# Minibinder design against an AhpD domain protein

The target is the alkylhydroperoxidase AhpD domain protein from Terriglobales.

Target sequence: MTSEFATNSPQQETQQQHRAVPSSSNLPLVEEDSASEEVRALFGKYRETFGRNDLPGIVLCFATHAPMLRGMLEIAEGLLFVDTHLTRRQKEMIATFVSVQNACPYCADSHSYLFRAEGGSTELLCALRKAETDSPQFTPAEQELLRLCSRVNGDSHSVRPADMERARKAGWNEAQIAEAVHITALFAAFNRIANAFGLSSPYPNGLEGQP

Starting binder sequence: EFNRAALDKRFDEVIDFLLSQGLSKEDQADFLFKFVRHQKKNGIFSQREADYFLFAFKDFMREQQEREQ

Predicted structure:
């Protein structure tokens, strides 16, 4: 067993090689060194709240405007990355499904990864990546929830009381249904922002369970 | 307190073990997701420590893919 000698600057090279650098093709991302004092403070809050060394690309998109970044950090901490009336896995399922429907590769890959991290199976992820609400991989309750999210995402004007009643009959309560509506709309907004900026997916192929 | 140097060492040890098992990339990911969830459930990892491992692993897998190309 041989110990490996590092280069003359091993710590600097090792840390830099472990981080993906966000890139965008259409609008520039905020660069931390040139950001306002207020935005840099919000980046610090992000790092204190989440255990990441890097700032993800979507955060750099929000950072063009301090109120946008501040609001999204509150939503991320209080609603998106925590169990509430819906579990983290259920929220990642909705996020992945909506992001696939809206053709946002950054968001679809990001939330596919997080769905798996929260215990989502490869088989479920495959169904999500096809945007198939009727797959036998979903429970009947999950099928009805995704049908509601699909309608909210693609044709929200046409949502009717009967759509809500189908979700209730499937066992979802009022708070869960309202959360699903909010999460759907929020991810549709994030999908549009990421796509408009031209964010590249920082995720490797094969994590979505493709055979 | 979040100790980055200690987490880097733990991460390297987990990766070394994982690579020693001869697993496919899919099975490596399955192992890491289960490991992190187990450490969280048992109070060994905080949420921040779990995030650190998850995103370090994402970067590791991307680097492996790029080296293969």
């Amino acid at each position: 067993m041989t110990s490996e000698f590092a280069t003359n600057s091993p710590q600097q090279e090792t840390q830099q090689q472990h981080r993906a650098v966000p890139s965008s093709s259409n609008l520039p991302l905020v660069e931390e060194d040139s950001a306002s004092e207020e935005v840099r403070a919000l980046f610090g809050k992000y790092r204190e709240t989440f255990g990441r060394n890097d700032l993800p690309g979507i955060v750099l998109c929000f950072a063009t405007h301090a109120p946008m970044l501040r609001g999204m950090l509150e939503i991320a901490e209080g609603l998106l990355f925590v169990d509430t009336h819906l579990t983290r896995r259920q929220k990642e399922m909705i996020a992945t499904f909506v992001s696939v429907q809206n053709a946002c590769p950054y968001c679809a890959d990001s939330h596919s990864y997080l769905f798996r991290a929260e215990g989502g199976s490869t088989e479920l992820l495959c169904a999500l990546r096809k945007a198939e609400t009727d797959s036998p991989q979903f429970t009947p309750a999950e099928q009805e929830l995704l049908r509601l999210c699909s309608r909210v995402n693609g044709d929200s004007h046409s949502v009717r009381p009967a759509d809500m009643e189908r979700a209730r009959k499937a066992g979802w309560n009022e708070a869960q249904i309202a959360e699903a509506v909010h999460i759907t709309a929020l991810f549709a907004a994030f999908n549009r922002i990421a796509n408009a900026f031209g964010l590249s997916s920082p995720y490797p192929n094969g994590l979505e369970g493709q055979p | 307190e979040f100790n980055r140097a200690a987490l880097d060492k733990r991460f390297d040890e987990v990766i070394d073990f994982l690579l020693s098992q001869g697993l496919s990339k899919e099975d490596q990911a399955d192992f890491l997701f289960k490991f992190v969830r187990h450490q969280k459930k048992n109070g060994i990892f905080s949420q921040r420590e779990a995030d650190y491992f998850l995103f370090a692993f994402k970067d590791f897998m991307r680097e492996q893919q790029e080296r293969e190309q």

All structures here are computer models, and all effects on binding are predicted from them rather than measured.

## The target's Tyr113 helix and His18

The first mutant changes binder Arg4 to Asn, Phe33 to Glu and Phe57 to Ile, in helices 1, 2 and 3 respectively. Arg4 hydrogen-bonds to target Asn53, Phe33 lies against target Tyr113, Arg116 and Ala117, and Phe57 grazes Tyr113. The mutant ranks far lower than its parent, the starting design, and has no reliable placement on the target. Putting a charge into the Phe33 packing site is a plausible cause, though the three effects cannot be separated.

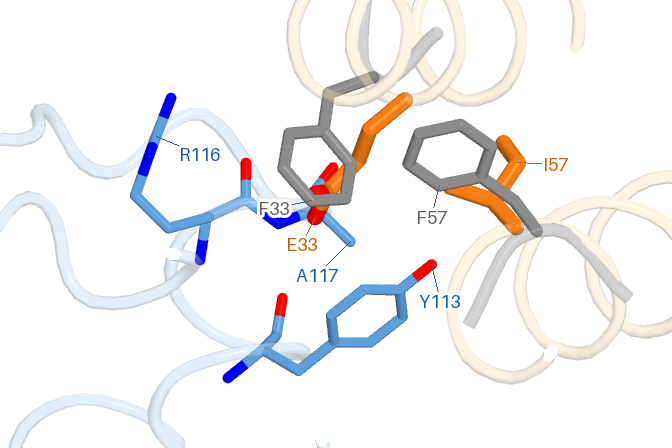
Phe33 to Glu and Phe57 to Ile, overlaid on the parent's pose, with old side chains gray, new ones orange, and target Tyr113, Arg116 and Ala117 blue. Here and below, any dashes link polar atoms that lie close in one sampled model; the text counts only contacts that most of the models share.

Glu63 to Ala alters a residue late in binder helix 3 that only brushes target Gln17 and His18. The substitution is predicted to strengthen binding, and this mutant becomes the parent. Ala63 settles against His18, probably because a small, helix-favoring side chain lets the ring approach more closely.

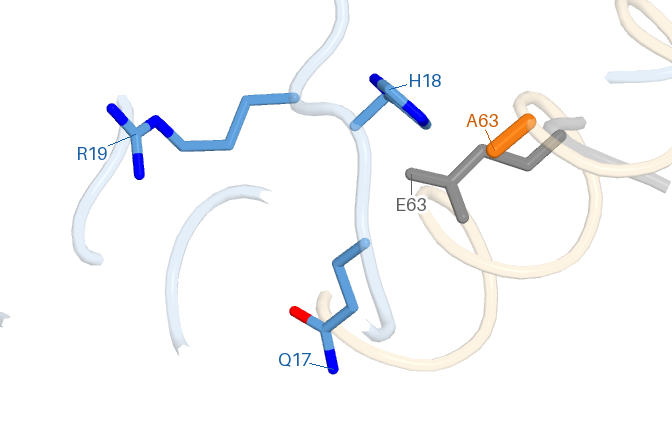
Glu63 to Ala beside target Gln17, His18 and Arg19.

## Binder helix 3 between target Arg52 and Ala117

Phe55 to Asn replaces a helix 3 ring that rests on Arg52, in a target loop. The mutant is predicted to bind far worse. Asn55 keeps contact with Arg52 and hydrogen-bonds to it and to target Asp54, but the binder shifts. A broad aromatic face may suit arginine better than an amide, whose hydrogen bonds come at the cost of shedding water.

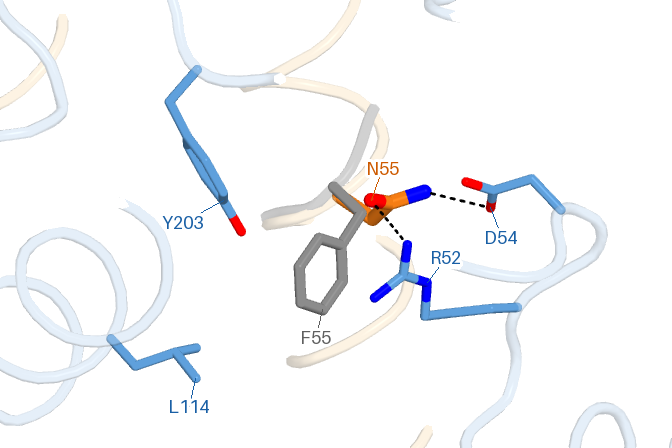
Phe55 to Asn among target Arg52, Asp54, Leu114 and Tyr203.

Next to it, Leu54 to Phe enlarges a binder residue that sits against target Ala117 and hydrogen-bonds through its backbone to target Tyr113. This mutant ranks much lower. No dependable bound arrangement emerges, which suggests that a rigid ring does not fit the space leucine fills.

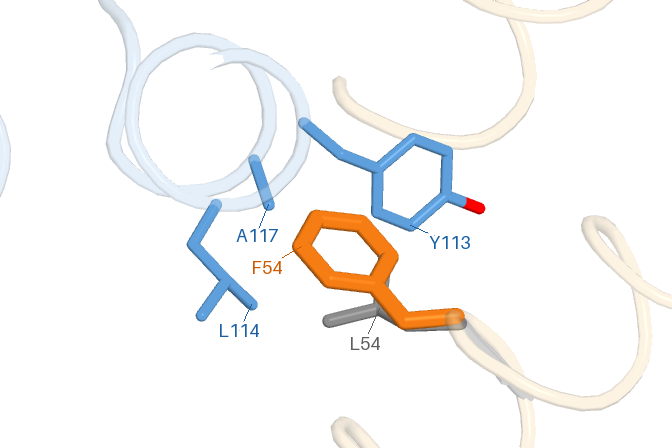
Leu54 to Phe, overlaid on the parent's pose, with target Tyr113, Leu114 and Ala117.

Another mutant pairs Lys40 to Arg, in helix 2, with Phe55 to Gln. Lys40 has marginal contact with target Glu118, while Phe55 covers target Arg52. Predicted binding weakens greatly, and the binder's position becomes uncertain. Given the asparagine result, losing the ring is the likelier cause.

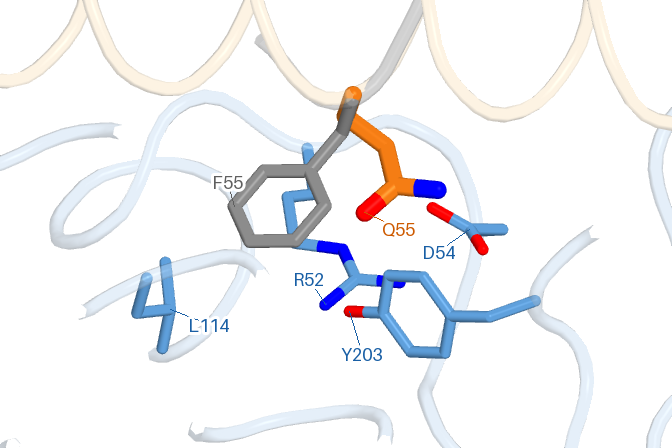
Phe55 to Gln, overlaid on the parent's pose, with target Arg52, Asp54, Leu114 and Tyr203.

## Around target Arg116 and Tyr203

Glu26 to Asp and Lys40 to Arg preserve the charges of two helix 2 residues that lightly touch target Thr122 and Glu118, respectively. The mutant ranks about level with the parent and is not kept. Asp26 forms a salt bridge with target Arg116, Arg40 finds no lasting partner, and binder Arg62 loses a hydrogen bond to the backbone of target Ser201. The gain and losses may cancel.

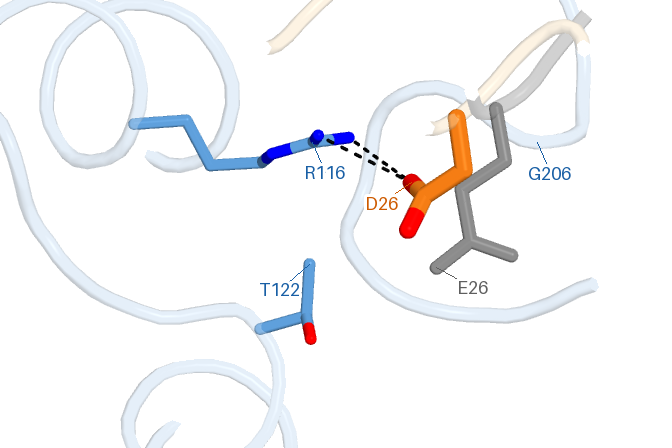
Glu26 to Asp near target Arg116, Thr122 and Gly206.

In helix 3, Arg48 to His accompanies Lys58 to Ile. Arg48 lies along target Glu48, Thr49 and Gly51 and hydrogen-bonds to the Glu48 backbone. Lys58 rests on target Tyr113 and Tyr203, close to the like charge of Arg52. The pair is predicted to bind much worse, with no trustworthy complex. Both sites may need a long, flexible side chain, but either substitution could be responsible.

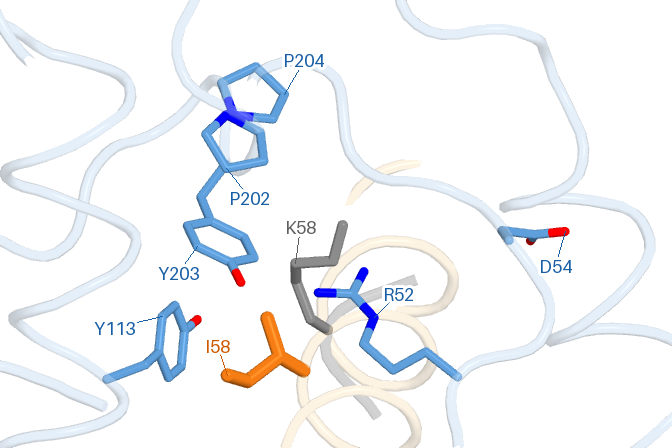
Lys58 to Ile with target Arg52, Tyr113, Pro202 and Tyr203.

Phe33 to Glu returns, now with Phe57 to Met. In the parent, Phe33 covers target Tyr113, Arg116 and Ala117, while Phe57 skims target Tyr113 and Leu207. The mutant ranks far lower and cannot be placed with confidence. Both mutants carrying Glu33 behave alike, pointing to a need for nonpolar bulk there, although both also lose Phe57.

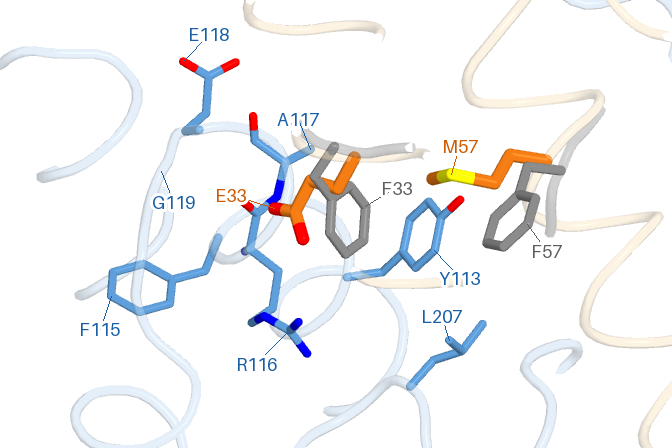
Phe33 to Glu and Phe57 to Met, overlaid on the parent's pose, with target Tyr113, Arg116, Ala117 and Leu207.

Arg37 to Phe changes a helix 2 residue that leans on target Glu118 and Gly119. It is predicted to weaken binding sharply, and the model finds no convincing pose. The target helix ends here in an acidic side chain and backbone carbonyls, which probably suit a positive hydrogen-bond donor better than a nonpolar ring.

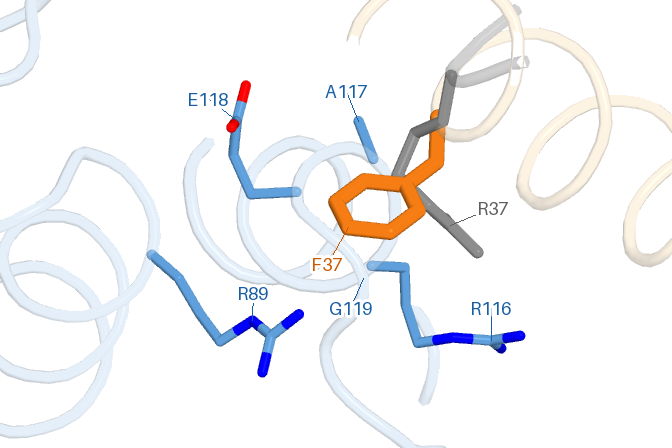
Arg37 to Phe beside target Arg89, Ala117, Glu118 and Gly119.

## The rim near target Leu207, Phe50 and Ala20

One mutant combines Glu26 to Asp and Ala29 to Met in helix 2 with Asp51 to Gly in helix 3. Glu26 and Ala29 just reach target Thr122 and Leu207, respectively, and Asp51 presses against target Phe50. The combination ranks higher and becomes the parent.

The new residues make only light contacts: Asp26 with target Gln210, Met29 with Arg116, Gly206 and Leu207, and binder Gly51 with target Phe50 and Gly51. The whole binder shifts, however. Its Asp12 and Arg37 gain hydrogen bonds to target Ser9 and the Ala117 backbone, and its Phe60 meets target Gln11. Its Phe2 leaves target Gly51, and Arg37 leaves Gly119. Removing a carboxylate from beside Phe50 may allow a better fit, but no single substitution can take the credit.

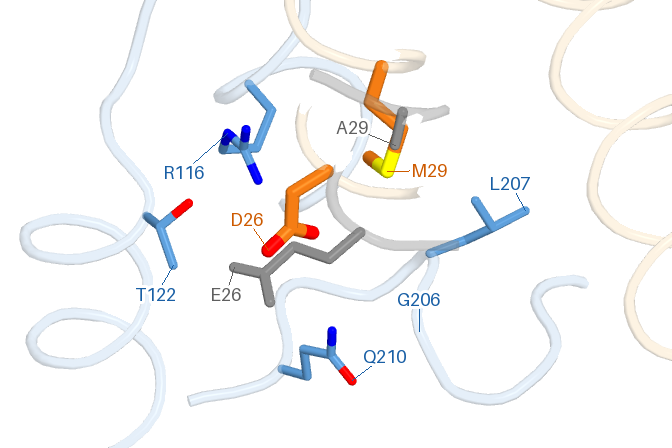
Glu26 to Asp and Ala29 to Met with target Arg116, Thr122, Gly206, Leu207 and Gln210.

Arg62 to Leu and Glu66 to Gln remove two charges near the end of helix 3. Arg62 contacts target Ala20 and hydrogen-bonds to the backbone of target Pro202, while Glu66 rests on target His18. The mutant is predicted to bind better, and both substitutions carry forward. Leu62 only grazes target His18, Ala20 and Pro204, and Gln66 brushes Gln17 and His18. Binder Lys58 takes over the bond to Pro202, while Phe60 loses target Gln11. The faint new contacts explain little, so the benefit may be indirect.

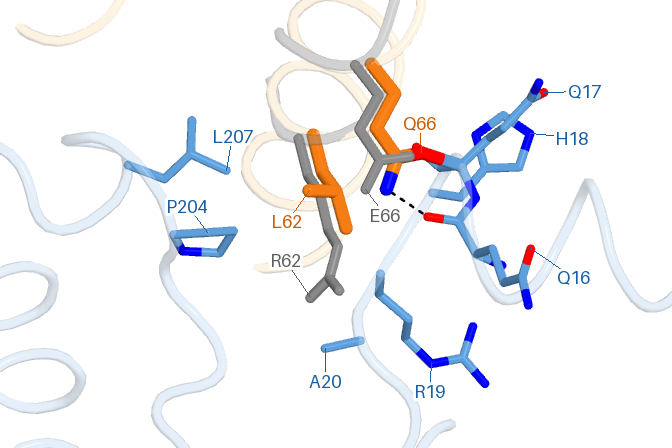
Arg62 to Leu and Glu66 to Gln near target Gln17, His18, Ala20 and Pro204.

## Binder helix 3 along the target's loops

Gln47 to Met, Phe55 to Asn and Lys58 to Ala all fall in helix 3. Gln47 lightly touches target Thr49 and Phe81, Phe55 lies on Arg52, and Lys58 runs past Tyr113 and Tyr203 to the Pro202 backbone. Against the parent, the mutant ranks far lower. It yields no reliable complex, plausibly because two neighboring anchors are removed together.

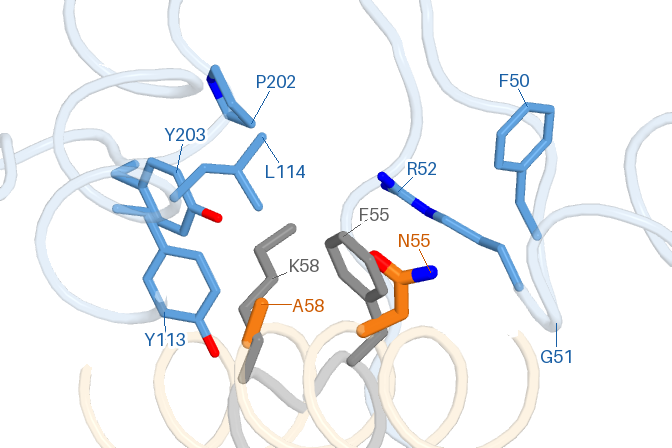
Lys58 to Ala and Phe55 to Asn with target Arg52, Tyr113, Pro202 and Tyr203.

Lys58 to Ala alone removes the amine that bonds to target Pro202 and sits near the positive Arg52. Binding is predicted to be much weaker. Ala58 still touches both target tyrosines and keeps the backbone hydrogen bond to Tyr113, but the Pro202 bond is gone. Binder Gln65 moves from target Asn205 to Gly206, and Leu62 gains contact with Tyr203. Lysine's reach and hydrogen bonding appear to outweigh any repulsion from Arg52.

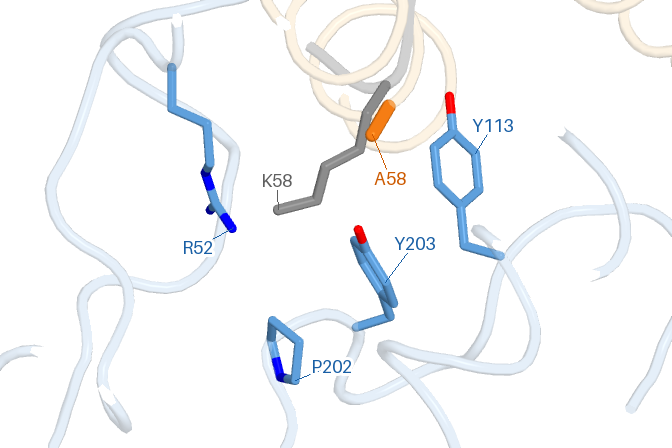
Lys58 to Ala among target Arg52, Tyr113, Pro202 and Tyr203.

Gln47 to Met and Phe55 to Asn are also tried as a pair, altering the light contact with target Thr49 and Phe81 and the ring on Arg52. This mutant ranks lower. Met47 fits against target Thr49 and Phe50, and Asn55 touches and hydrogen-bonds to Arg52. Farther along the binder helix, Lys58 loses its Pro202 bond and Gln65 lets go of Asn205, which may outweigh the local gains.

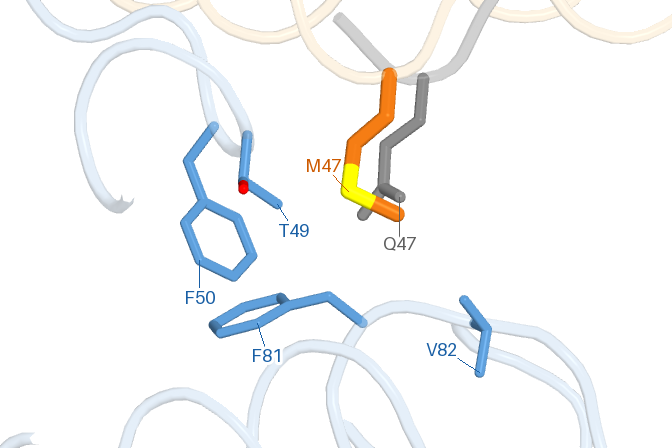
Gln47 to Met beside target Thr49, Phe50, Phe81 and Val82.

Phe55 to Asn by itself takes the ring off target Arg52 in the current parent. The mutant is predicted to bind worse, a milder loss than in the earlier parent. Asn55 again hydrogen-bonds to target Arg52 and Asp54, and binder Phe57 moves onto Tyr113, but Lys58 loses its Pro202 bond. In both backgrounds, added hydrogen bonds seem a poor exchange for aromatic packing.

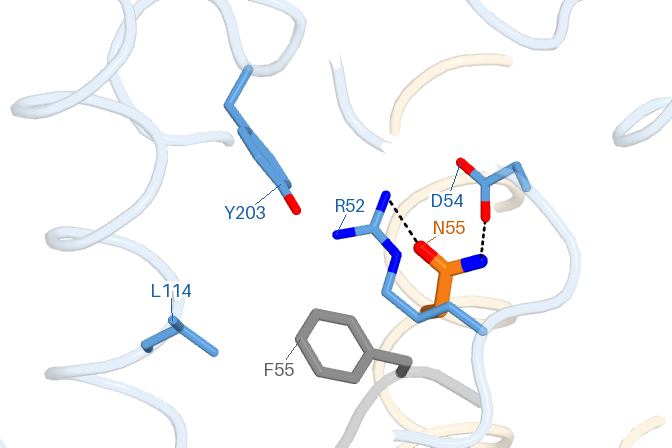
Phe55 to Asn with target Arg52, Asp54, Leu114 and Tyr203.

Phe33 to Val, Arg48 to Lys and Gln69 to Tyr span helix 2, helix 3 and the binder's tail. Phe33 covers target Tyr113, Arg116 and Ala117, Arg48 meets target Glu48 and Gly51, and Gln69 has no consistent partner. The mutant ranks far lower. Lys48 preserves the packing and Tyr69 reaches target Asn205, but Val33 retains only Ala117. The binder shifts: Arg37 leaves Ala117 and Glu118 and nears the positive target Arg89, Lys58 loses its Pro202 bond, and Phe55 gains target Leu114. Shrinking position 33 is the leading suspect, though it is not tested alone.

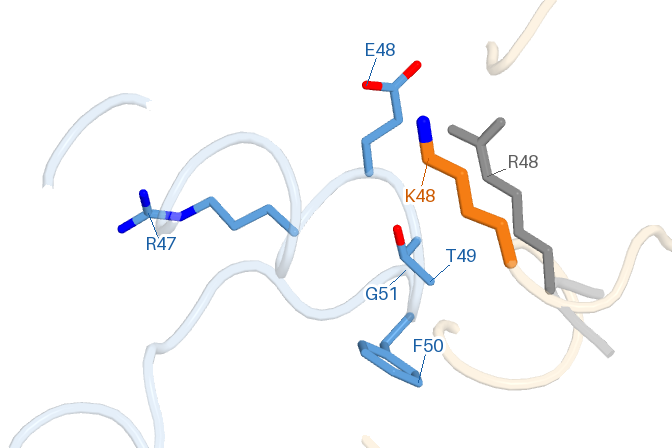
Arg48 to Lys alongside target Arg47, Glu48, Thr49, Phe50 and Gly51.

## The whole interface

The best design carries Glu26 to Asp, Ala29 to Met, Asp51 to Gly, Arg62 to Leu, Glu63 to Ala and Glu66 to Gln. It ranks far higher than the start, and its interface is modelled with confidence.

Final binder sequence: EFNRAALDKRFDEVIDFLLSQGLSKDDQMDFLFKFVRHQKKNGIFSQREAGYFLFAFKDFMLAQQQREQ

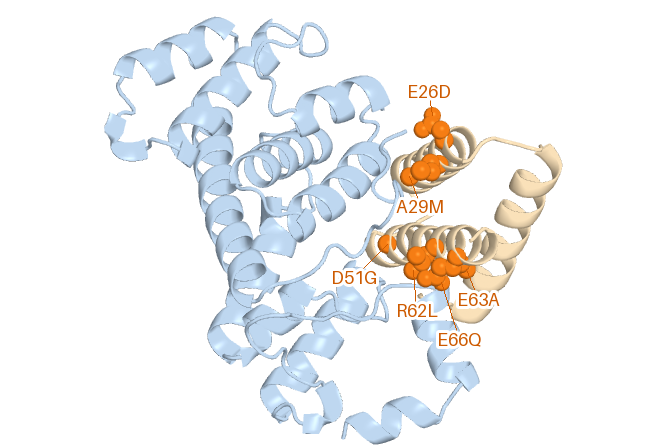
The final complex, with the target pale blue, the binder pale orange and the side chains that differ from the start as orange spheres.

The predictions favor a binder that holds the target's Tyr113 helix and nearby loops with two helices. Single substitutions support leucine's size at binder position 54 against target Ala117, an aromatic ring at 55 on Arg52, and long, positive hydrogen-bond donors at 37 and 58 for the Ala117 and Pro202 backbones. A large nonpolar ring at 33 also appears favored, on evidence from combined substitutions only. In the final model, binder Asp26 and Asp30 pair with target Arg116, Arg48 rests on Glu48 and Gly51, Met61 meets Tyr113, and Gln65 holds Asn205.

The predicted gains come from around this core: a small side chain at 63 against target His18, and combinations that remove charges at 51, 62 and 66. The predictions argue against an amide at 55, phenylalanine at 37 or 54, a shortened side chain at 58, and probably a small or acidic one at 33.